The target was a bacterial nucleoside-diphosphate kinase.

Target sequence: MTESILLIVKPDGMVKGLAGHVLRRFEETDLKLVGARLAKVTAQLAATHYHHLREKPFFEELINFITGKLYAGQDTVLAFAYTGEDAVRKARAIAGATNPEEADYRSIRGSFGRVTTKGVFENVVHVSSDAIEGEREIKLWFRPEEITTDLFPAVTSGGHSAWADPGGPKTRTGPWPEQNLLS

Starting nanobody, numbered sequentially along the chain: EVQLVESGGGLVQPGGSLTLSCAASGFTVSSYAMAWYRQAPGKKRELVAGIYSGGSTLYMDSVKGRFTISRDNAKNSVYLQMNSLRAEDTAVYYCATAEYEQFIGFENGIDLWGQGTLVTVSS

This is the structural model for those sequences.
Amino acid sequence: MTESILLIVKPDGMVKGLAGHVLRRFEETDLKLVGARLAKVTAQLAATHYHHLREKPFFEELINFITGKLYAGQDTVLAFAYTGEDAVRKARAIAGATNPEEADYRSIRGSFGRVTTKGVFENVVHVSSDAIEGEREIKLWFRPEEITTDLFPAVTSGGHSAWADPGGPKTRTGPWPEQNLLS
Amino acid sequence: EVQLVESGGGLVQPGGSLTLSCAASGFTVSSYAMAWYRQAPGKKRELVAGIYSGGSTLYMDSVKGRFTISRDNAKNSVYLQMNSLRAEDTAVYYCATAEYEQFIGFENGIDLWGQGTLVTVSS
Repeated sequence: MTESILLIVKPDGMVKGLAGHVLRRFEETDLKLVGARLAKVTAQLAATHYHHLREKPFFEELINFITGKLYAGQDTVLAFAYTGEDAVRKARAIAGATNPEEADYRSIRGSFGRVTTKGVFENVVHVSSDAIEGEREIKLWFRPEEITTDLFPAVTSGGHSAWADPGGPKTRTGPWPEQNLLS
Repeated sequence: EVQLVESGGGLVQPGGSLTLSCAASGFTVSSYAMAWYRQAPGKKRELVAGIYSGGSTLYMDSVKGRFTISRDNAKNSVYLQMNSLRAEDTAVYYCATAEYEQFIGFENGIDLWGQGTLVTVSS
């Protein structure tokens, strides 16, 4: 089953200089890298990424972590999009268990992660939890032109590219791409 | 009904030992992180010890080497063995669990609390 996933080297991984180690581990797979960018993680991007946790009392701590507030303001991260057969399982095996102290010693988290004395998981990377989240997360973190293959349907109009809606076109009133498709 | 019930608190002399028990119902303790917190008079509730779903443990520095957290899956229970007790260990001790185990060490990450059991270490 062909799947796509988002991989992020999180602020703890960035400040430790682990980006190359993370990329090296993924290059040992048959997964295809189809997007790579430096991304500034705004509070809005982080909140949308973790929208399903919005009502949890720890939500602000989660946002502070991924926006780099705990790591000298390191709000610039590396984001990668990978695609391939069984990509979720393969990527999550390379990342290792969410708890670094329980991750296989050869995984990213087992090799480079830690649980701090206050119980903070410094687990280096984010990897999409399933294929549905992989598509949502890639569409959130990347524009269509930043992906080197036709990974998901996209619409171009007036020099701008946008991801097409998964359930089919949602019509805007106006002259833009939906009207062209209907004609 | 999902709940946590602590027992085993009491009065103990300095240098003594005590075992706290936490019986869980409505969920399986081995599927979640479990923790003991404590609250001394006039202080914030603070993490004492935690056990993650995979069995790894976390201890605050002041109890490391004296306290041991453990889990008995057959009884669906978590324990805190407290040795070499000191007056500063006097507190109400709470059993706790979190849906997301990465937040077991943060009070605002706890989804379920027990009612607490008092431990008094007389000086």

Nothing was measured experimentally; all structures and binding effects were computational predictions.

## Trial 1: Position 103

With p.Phe103Leu in CDR3, the nanobody was predicted to bind much more weakly than the starting design, which served as the first reference. Its Phe103 had rested against Phe58 on a target helix, whereas the variant could not be placed reliably. Leucine is hydrophobic too, so the result suggested a need for the reach or flat face of an aromatic ring.

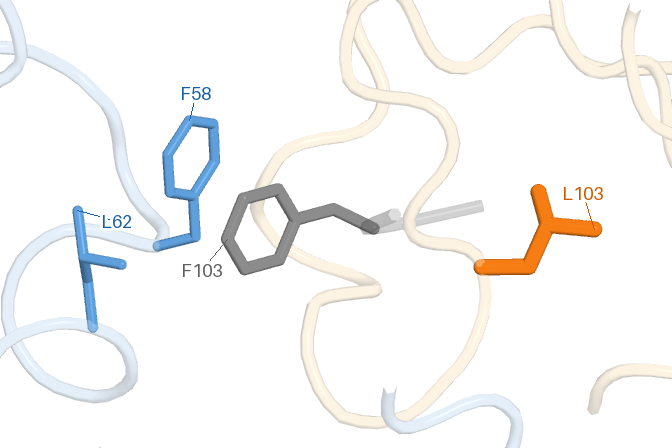
The p.Phe103Leu variant overlaid on the earlier pose, with the old side chain gray, the new one orange, and target Phe58 and Leu62 blue. The close-ups each come from a single predicted structure, whose polar contacts are dashed; the text counts only contacts that most of the models share.

## Trial 2: Position 108

Predicted affinity decreased sharply with p.Asn108Glu in CDR3. The asparagine had lain against target Pro57 and hydrogen-bonded to target Glu61. A glutamate side chain would lose the amide's donor group and bring negative charge toward that acid, which may explain why no convincing binding mode emerged.

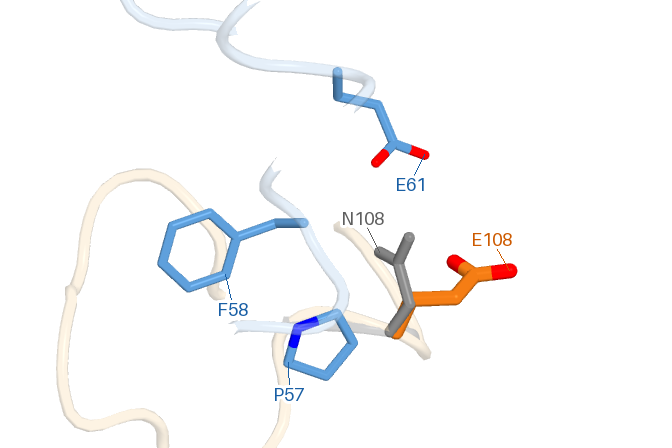
The p.Asn108Glu variant overlaid on the earlier pose, beside target Pro57, Phe58 and Glu61.

## Trial 3: Position 110

The CDR3 mutation p.Ile110Pro ranked better and gave a new reference. Neither residue made steady contact with the target, so proline may have acted by restricting the loop's shape. Elsewhere, binder Phe106 gained packing against target Phe58 and Glu61, and binder Leu58 reached target Val115. The side-chain hydrogen bond from binder Asn108 to target Glu61 was lost.

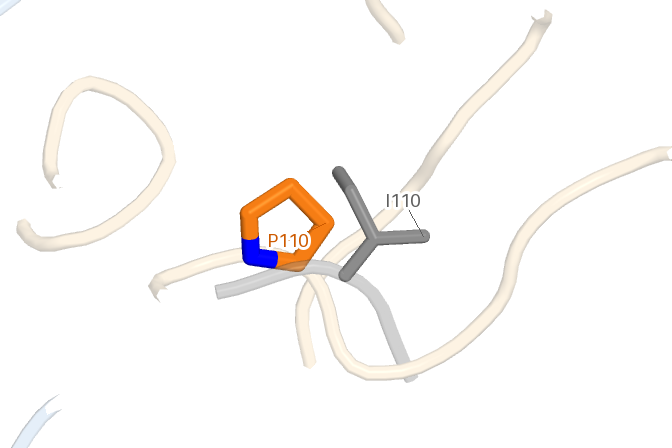
The p.Ile110Pro site, with no target residue near enough to draw.

## Trial 4: Position 102

Introducing p.Gln102Glu into CDR3 made the design rank far worse than the new reference. Glutamine had packed against target Thr98 and Phe121, but glutamate only grazed them, and the binder shifted. Since the two side chains are nearly the same shape, the likely cost was putting a charge in a partly buried spot.

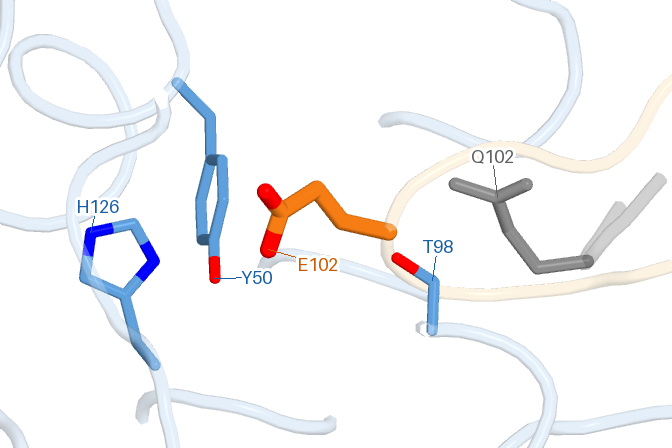
The p.Gln102Glu site, with the old binder overlaid on the new pose near target Tyr50, Thr98 and His126.

## Trial 5: Positions 103 and 107

The CDR3 pair p.Phe103Leu/p.Glu107Gly was expected to reduce affinity greatly. In the reference, binder Phe103 sat among target Leu53, Phe58 and Leu62, while binder Glu107 made a backbone hydrogen bond to target Glu61 despite their like charges. The variant had no dependable pose. Any relief of repulsion by glycine failed to rescue a leucine that had already fared badly alone, and glycine's own effect remained unknown.

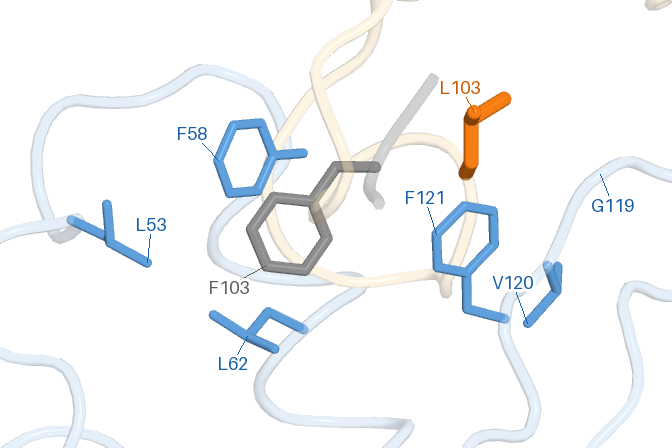
The p.Phe103Leu site overlaid on the earlier pose, among target Leu53, Phe58, Leu62, Gly119, Val120 and Phe121.

## Trial 6: Position 55

Predicted affinity was essentially unchanged by p.Gly55Lys in CDR2, so the reference was kept. Glycine's backbone had hydrogen-bonded to target Glu102, which lysine merely brushed. Elsewhere, binder Tyr100 packed against target Lys56, binder Asp111 formed a salt bridge with that lysine, and binder Phe106 reached target Phe65. These gains may simply have offset the loss.

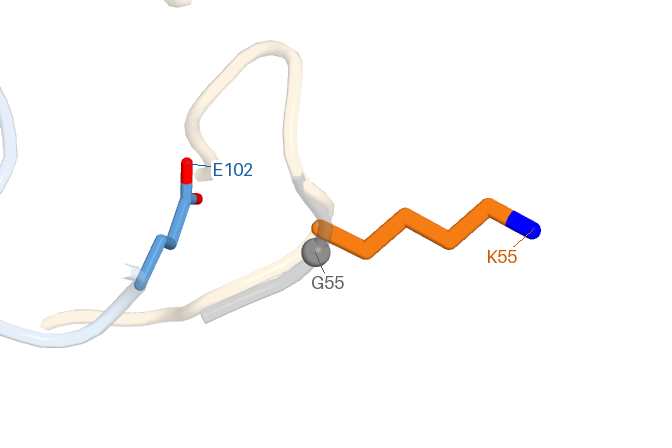
The p.Gly55Lys site beside target Glu102.

## Trial 7: Positions 52 and 53

The design carrying p.Tyr52Arg/p.Ser53Glu in CDR2 was predicted to bind far worse. Binder Tyr52 had packed against target Phe121, and binder Ser53 had lightly touched target Glu102. Losing the aromatic contact or placing one acid near another could each have hurt, but the mutations came together and left no trustworthy pose to inspect.

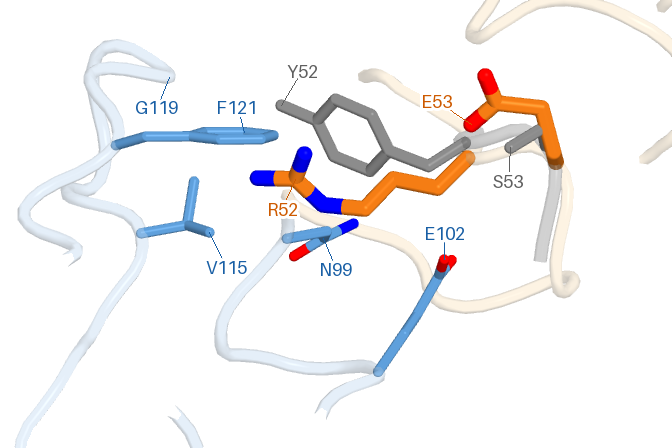
The p.Tyr52Arg/p.Ser53Glu variant overlaid on the earlier pose, near target Asn99, Glu102, Val115, Gly119 and Phe121.

## Trial 8: Positions 107 and 108

A large decrease in predicted affinity followed p.Glu107Lys/p.Asn108Pro in CDR3. Both original residues had hydrogen-bonded to target Glu61 through their backbones, and the asparagine had also leaned on target Pro57. Lysine should suit a nearby acid, but proline lacks a backbone NH and constrains the chain. That may be why the variant found no clear placement, although neither mutation was tested alone.

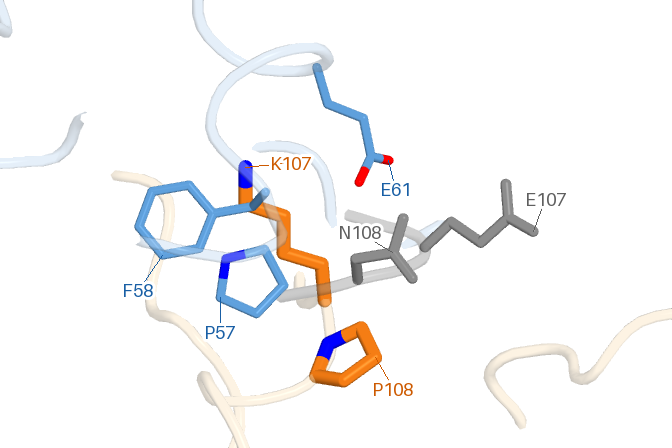
The p.Glu107Lys/p.Asn108Pro variant overlaid on the earlier pose, beside target Pro57, Phe58 and Glu61.

## Trial 9: Position 58

With p.Leu58Trp in CDR2, the nanobody was predicted to bind more tightly and became the reference. Leucine had contacted target Val115 and Thr117. Tryptophan also covered target Lys118 and Gly119 and hydrogen-bonded to the backbone of target Thr116, so its broad ring and NH donor appeared well suited to this strand and loop.

Binder Gly54 and Gly55 lost their backbone hydrogen bonds to target Glu102. Binder Tyr100, Phe106 and Asp111 gained the same contacts as in trial 6, where they had brought no net benefit, which pointed toward tryptophan's own contacts as the cause.

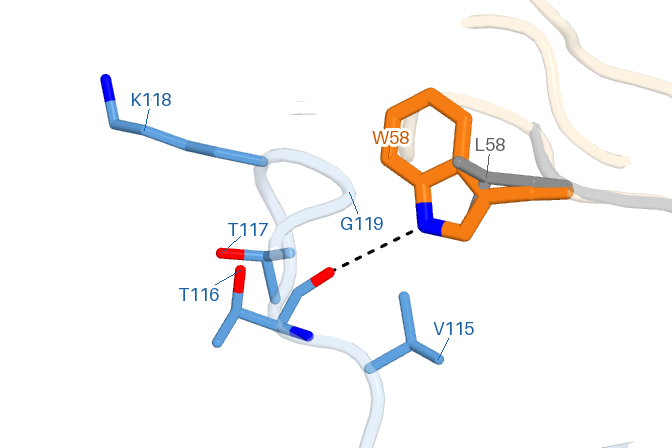
The p.Leu58Trp site, with the old binder overlaid on the new pose along target Val115 through Gly119.

## Trial 10: Position 26

The CDR1 mutation p.Gly26Leu ranked about level with the reference and was not kept. Neither residue engaged the target consistently, so the added hydrophobic side chain apparently had nothing to pack against.

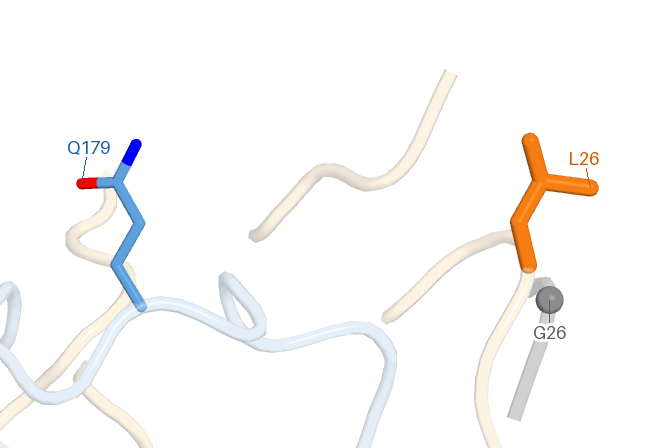
The p.Gly26Leu site with target Gln179.

## Trial 11: Position 105

Predicted affinity decreased steeply with p.Gly105Ile in CDR3. Glycine had skimmed target Lys118, Gly119 and Val120, and isoleucine packed against the latter two. However, binder Phe106 lost its contact with target Val120, as did binder Tyr100 with target Lys56. The branched side chain probably crowded its neighbor or disfavored a loop shape that glycine allowed.

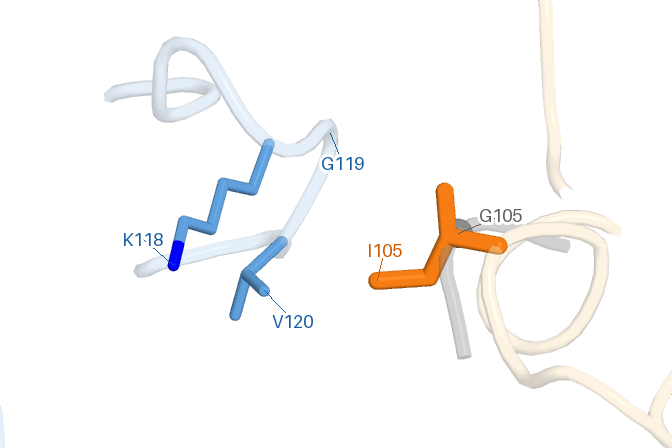
The p.Gly105Ile site beside target Lys118, Gly119 and Val120.

## Trial 12: Position 111

The CDR3 variant p.Asp111Pro ranked far worse. It removed the aspartate that formed a salt bridge with target Lys56, and the binding mode became uncertain. Because earlier references had docked without that bridge, proline may also have distorted the base of the loop.

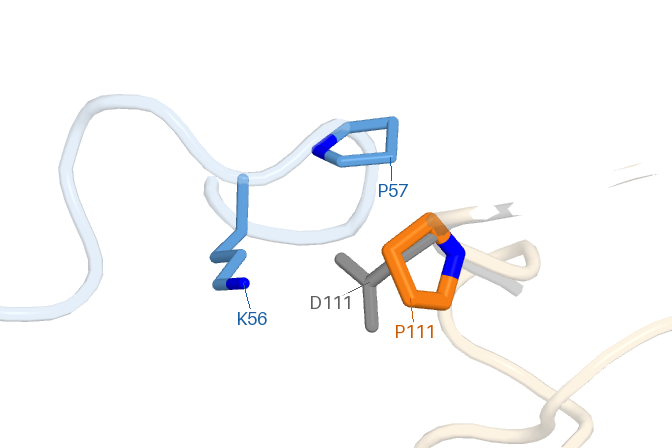
The p.Asp111Pro variant overlaid on the earlier pose, near target Lys56 and Pro57.

## Trial 13: Positions 98 and 103

Together, p.Ala98Ser/p.Phe103Tyr in CDR3 were expected to enhance affinity, and both entered the reference. Binder Phe103 had been contacting target Phe58 and Leu62, and tyrosine kept those contacts while reaching target Leu53. This fitted the aromatic preference suggested by the leucine variants. Binder position 98 had no steady target contact before or after, but serine could have acted indirectly, so neither mutation could take sole credit.

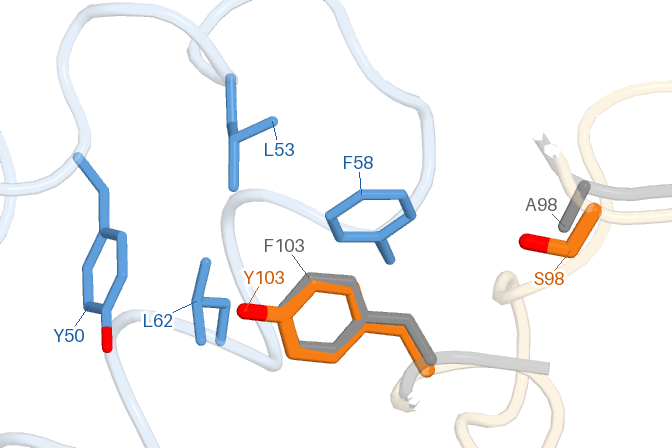
The p.Ala98Ser/p.Phe103Tyr sites with target Tyr50, Leu53, Phe58 and Leu62.

## Trial 14: Position 55

On the updated reference, p.Gly55Lys again left predicted affinity about the same and was not retained. Glycine and lysine both made only glancing contact with target Glu102 from CDR2, and no salt bridge formed there. New packing between binder Asp111 and target Pro57 brought no evident benefit.

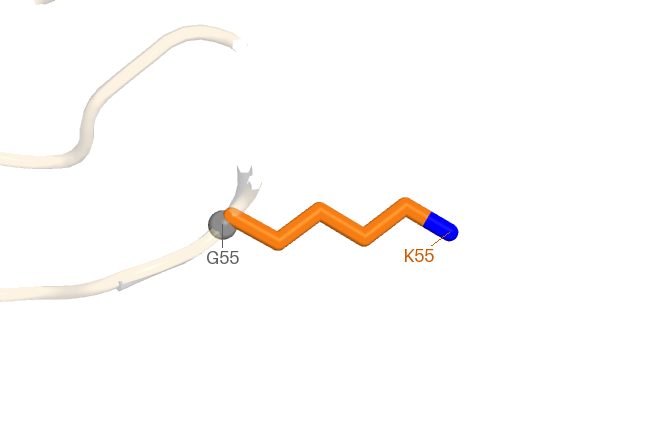
The p.Gly55Lys site, with no target residue within drawing distance.

## Trial 15: Position 99

After p.Glu99Phe in CDR3, the nanobody was predicted to bind much more weakly. Glutamate had formed a salt bridge with target Lys56, and the variant could not be positioned with confidence. Losing the charge pair was a plausible cause, though the ring's bulk may have contributed.

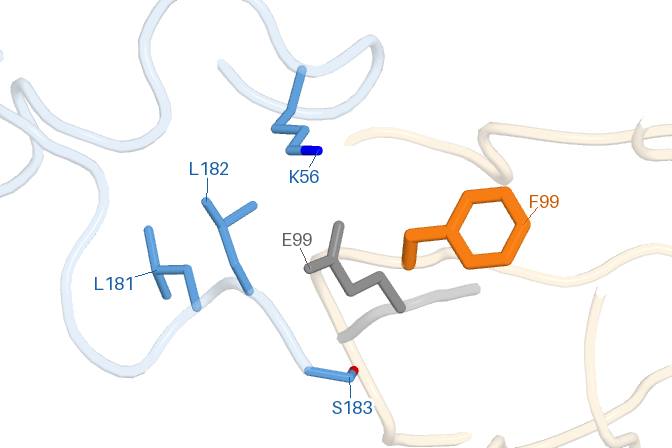
The p.Glu99Phe variant overlaid on the earlier pose, near target Lys56, Leu181, Leu182 and Ser183.

## Trial 16: Position 32

The ranking hardly moved with p.Tyr32Arg in CDR1, and tyrosine stayed. Neither side chain held a lasting contact with the target, which probably explained why such different chemistry was tolerated.

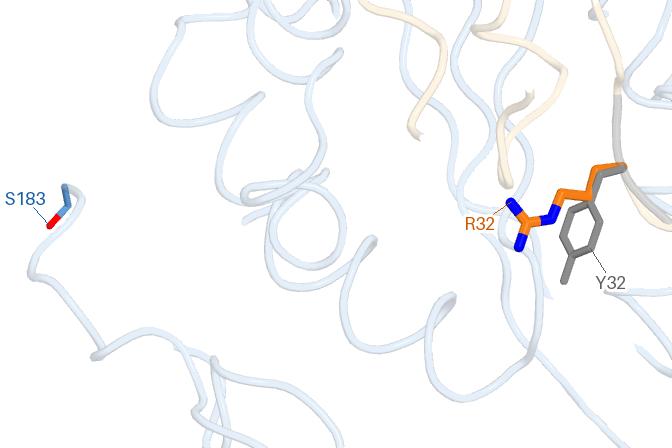
The p.Tyr32Arg site with target Ser183.

## Trial 17: Position 55

The CDR2 variant p.Gly55Arg was predicted to bind about as well as the reference, which remained in place. Like glycine and lysine, arginine scarcely met target Glu102. An opposite charge in the vicinity was apparently not enough to create a useful pair.

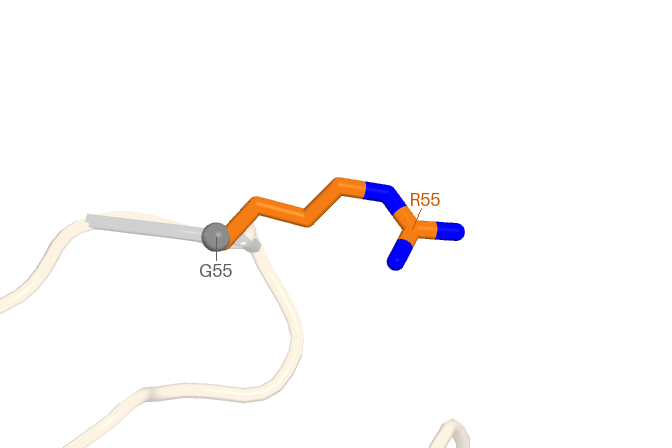
The p.Gly55Arg site, with no target residue close enough to show.

## Trial 18: Position 58

The CDR2 reversion p.Trp58Leu was predicted to bind worse, so tryptophan was retained. Leucine still touched target Thr117 and Gly119, but lost the packing against target Val115 and Lys118 and the hydrogen bond to the target's Thr116 backbone. Binder Gly55 regained its backbone bond to target Glu102, evidently without making up the difference. This supported the reading of trial 9.

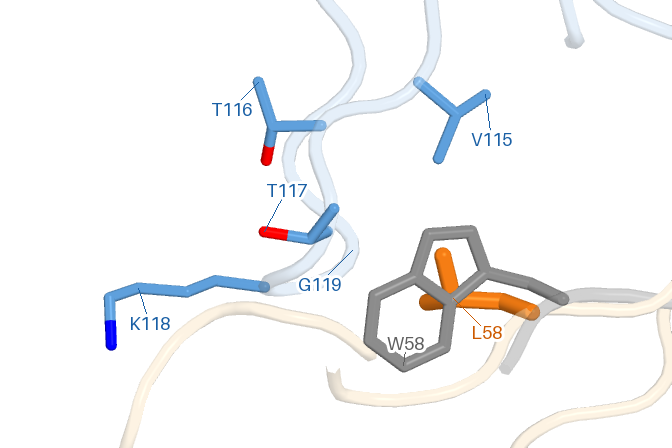
The p.Trp58Leu site along target Val115 through Gly119.

The best design overall was the one from trial 13. It carried p.Leu58Trp/p.Ala98Ser/p.Phe103Tyr/p.Ile110Pro, ranked far better than the start and had a confidently predicted interface.

Final sequence: EVQLVESGGGLVQPGGSLTLSCAASGFTVSSYAMAWYRQAPGKKRELVAGIYSGGSTWYMDSVKGRFTISRDNAKNSVYLQMNSLRAEDTAVYYCATSEYEQYIGFENGPDLWGQGTLVTVSS

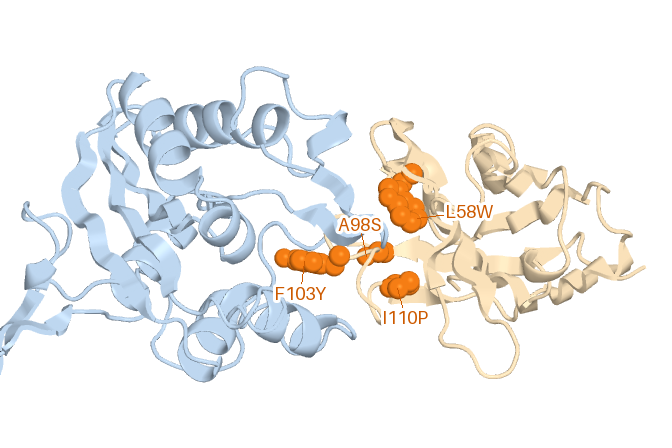
The whole final complex, with the target pale blue, the binder pale orange and the side chains that differ from the start as orange spheres.

Against this target, the predictions favored aromatic side chains on two surfaces. Binder Tyr100, Tyr103 and Phe106 covered the hydrophobic patch around target Leu53, Phe58, Leu62 and Phe65, while binder Trp58 and Tyr52 lay along target Val115 through Phe121. The best-supported preferences were tryptophan over leucine at binder position 58 and an aromatic ring at 103.

Around these, the favored design kept binder Glu99 and Asp111 paired with target Lys56, and neutral binder Gln102 against target Thr98 and Phe121. Binder Ser56, never varied, hydrogen-bonded to target Asn99 and Glu102, and the backbones of binder Glu107 and Asn108 bonded to target Glu61 and Phe58, respectively. Glycine at binder position 105 and proline at 110 were preferred, probably for loop shape.

In the binder, the predictions disfavored glutamate at 102 or 108, leucine at 103, isoleucine at 105, phenylalanine at 99 and proline at 111, as well as the paired mutations tried at 52 and 53 and at 107 and 108. They offered no clear reward for positive charge at 55 or for the mutations tried in CDR1.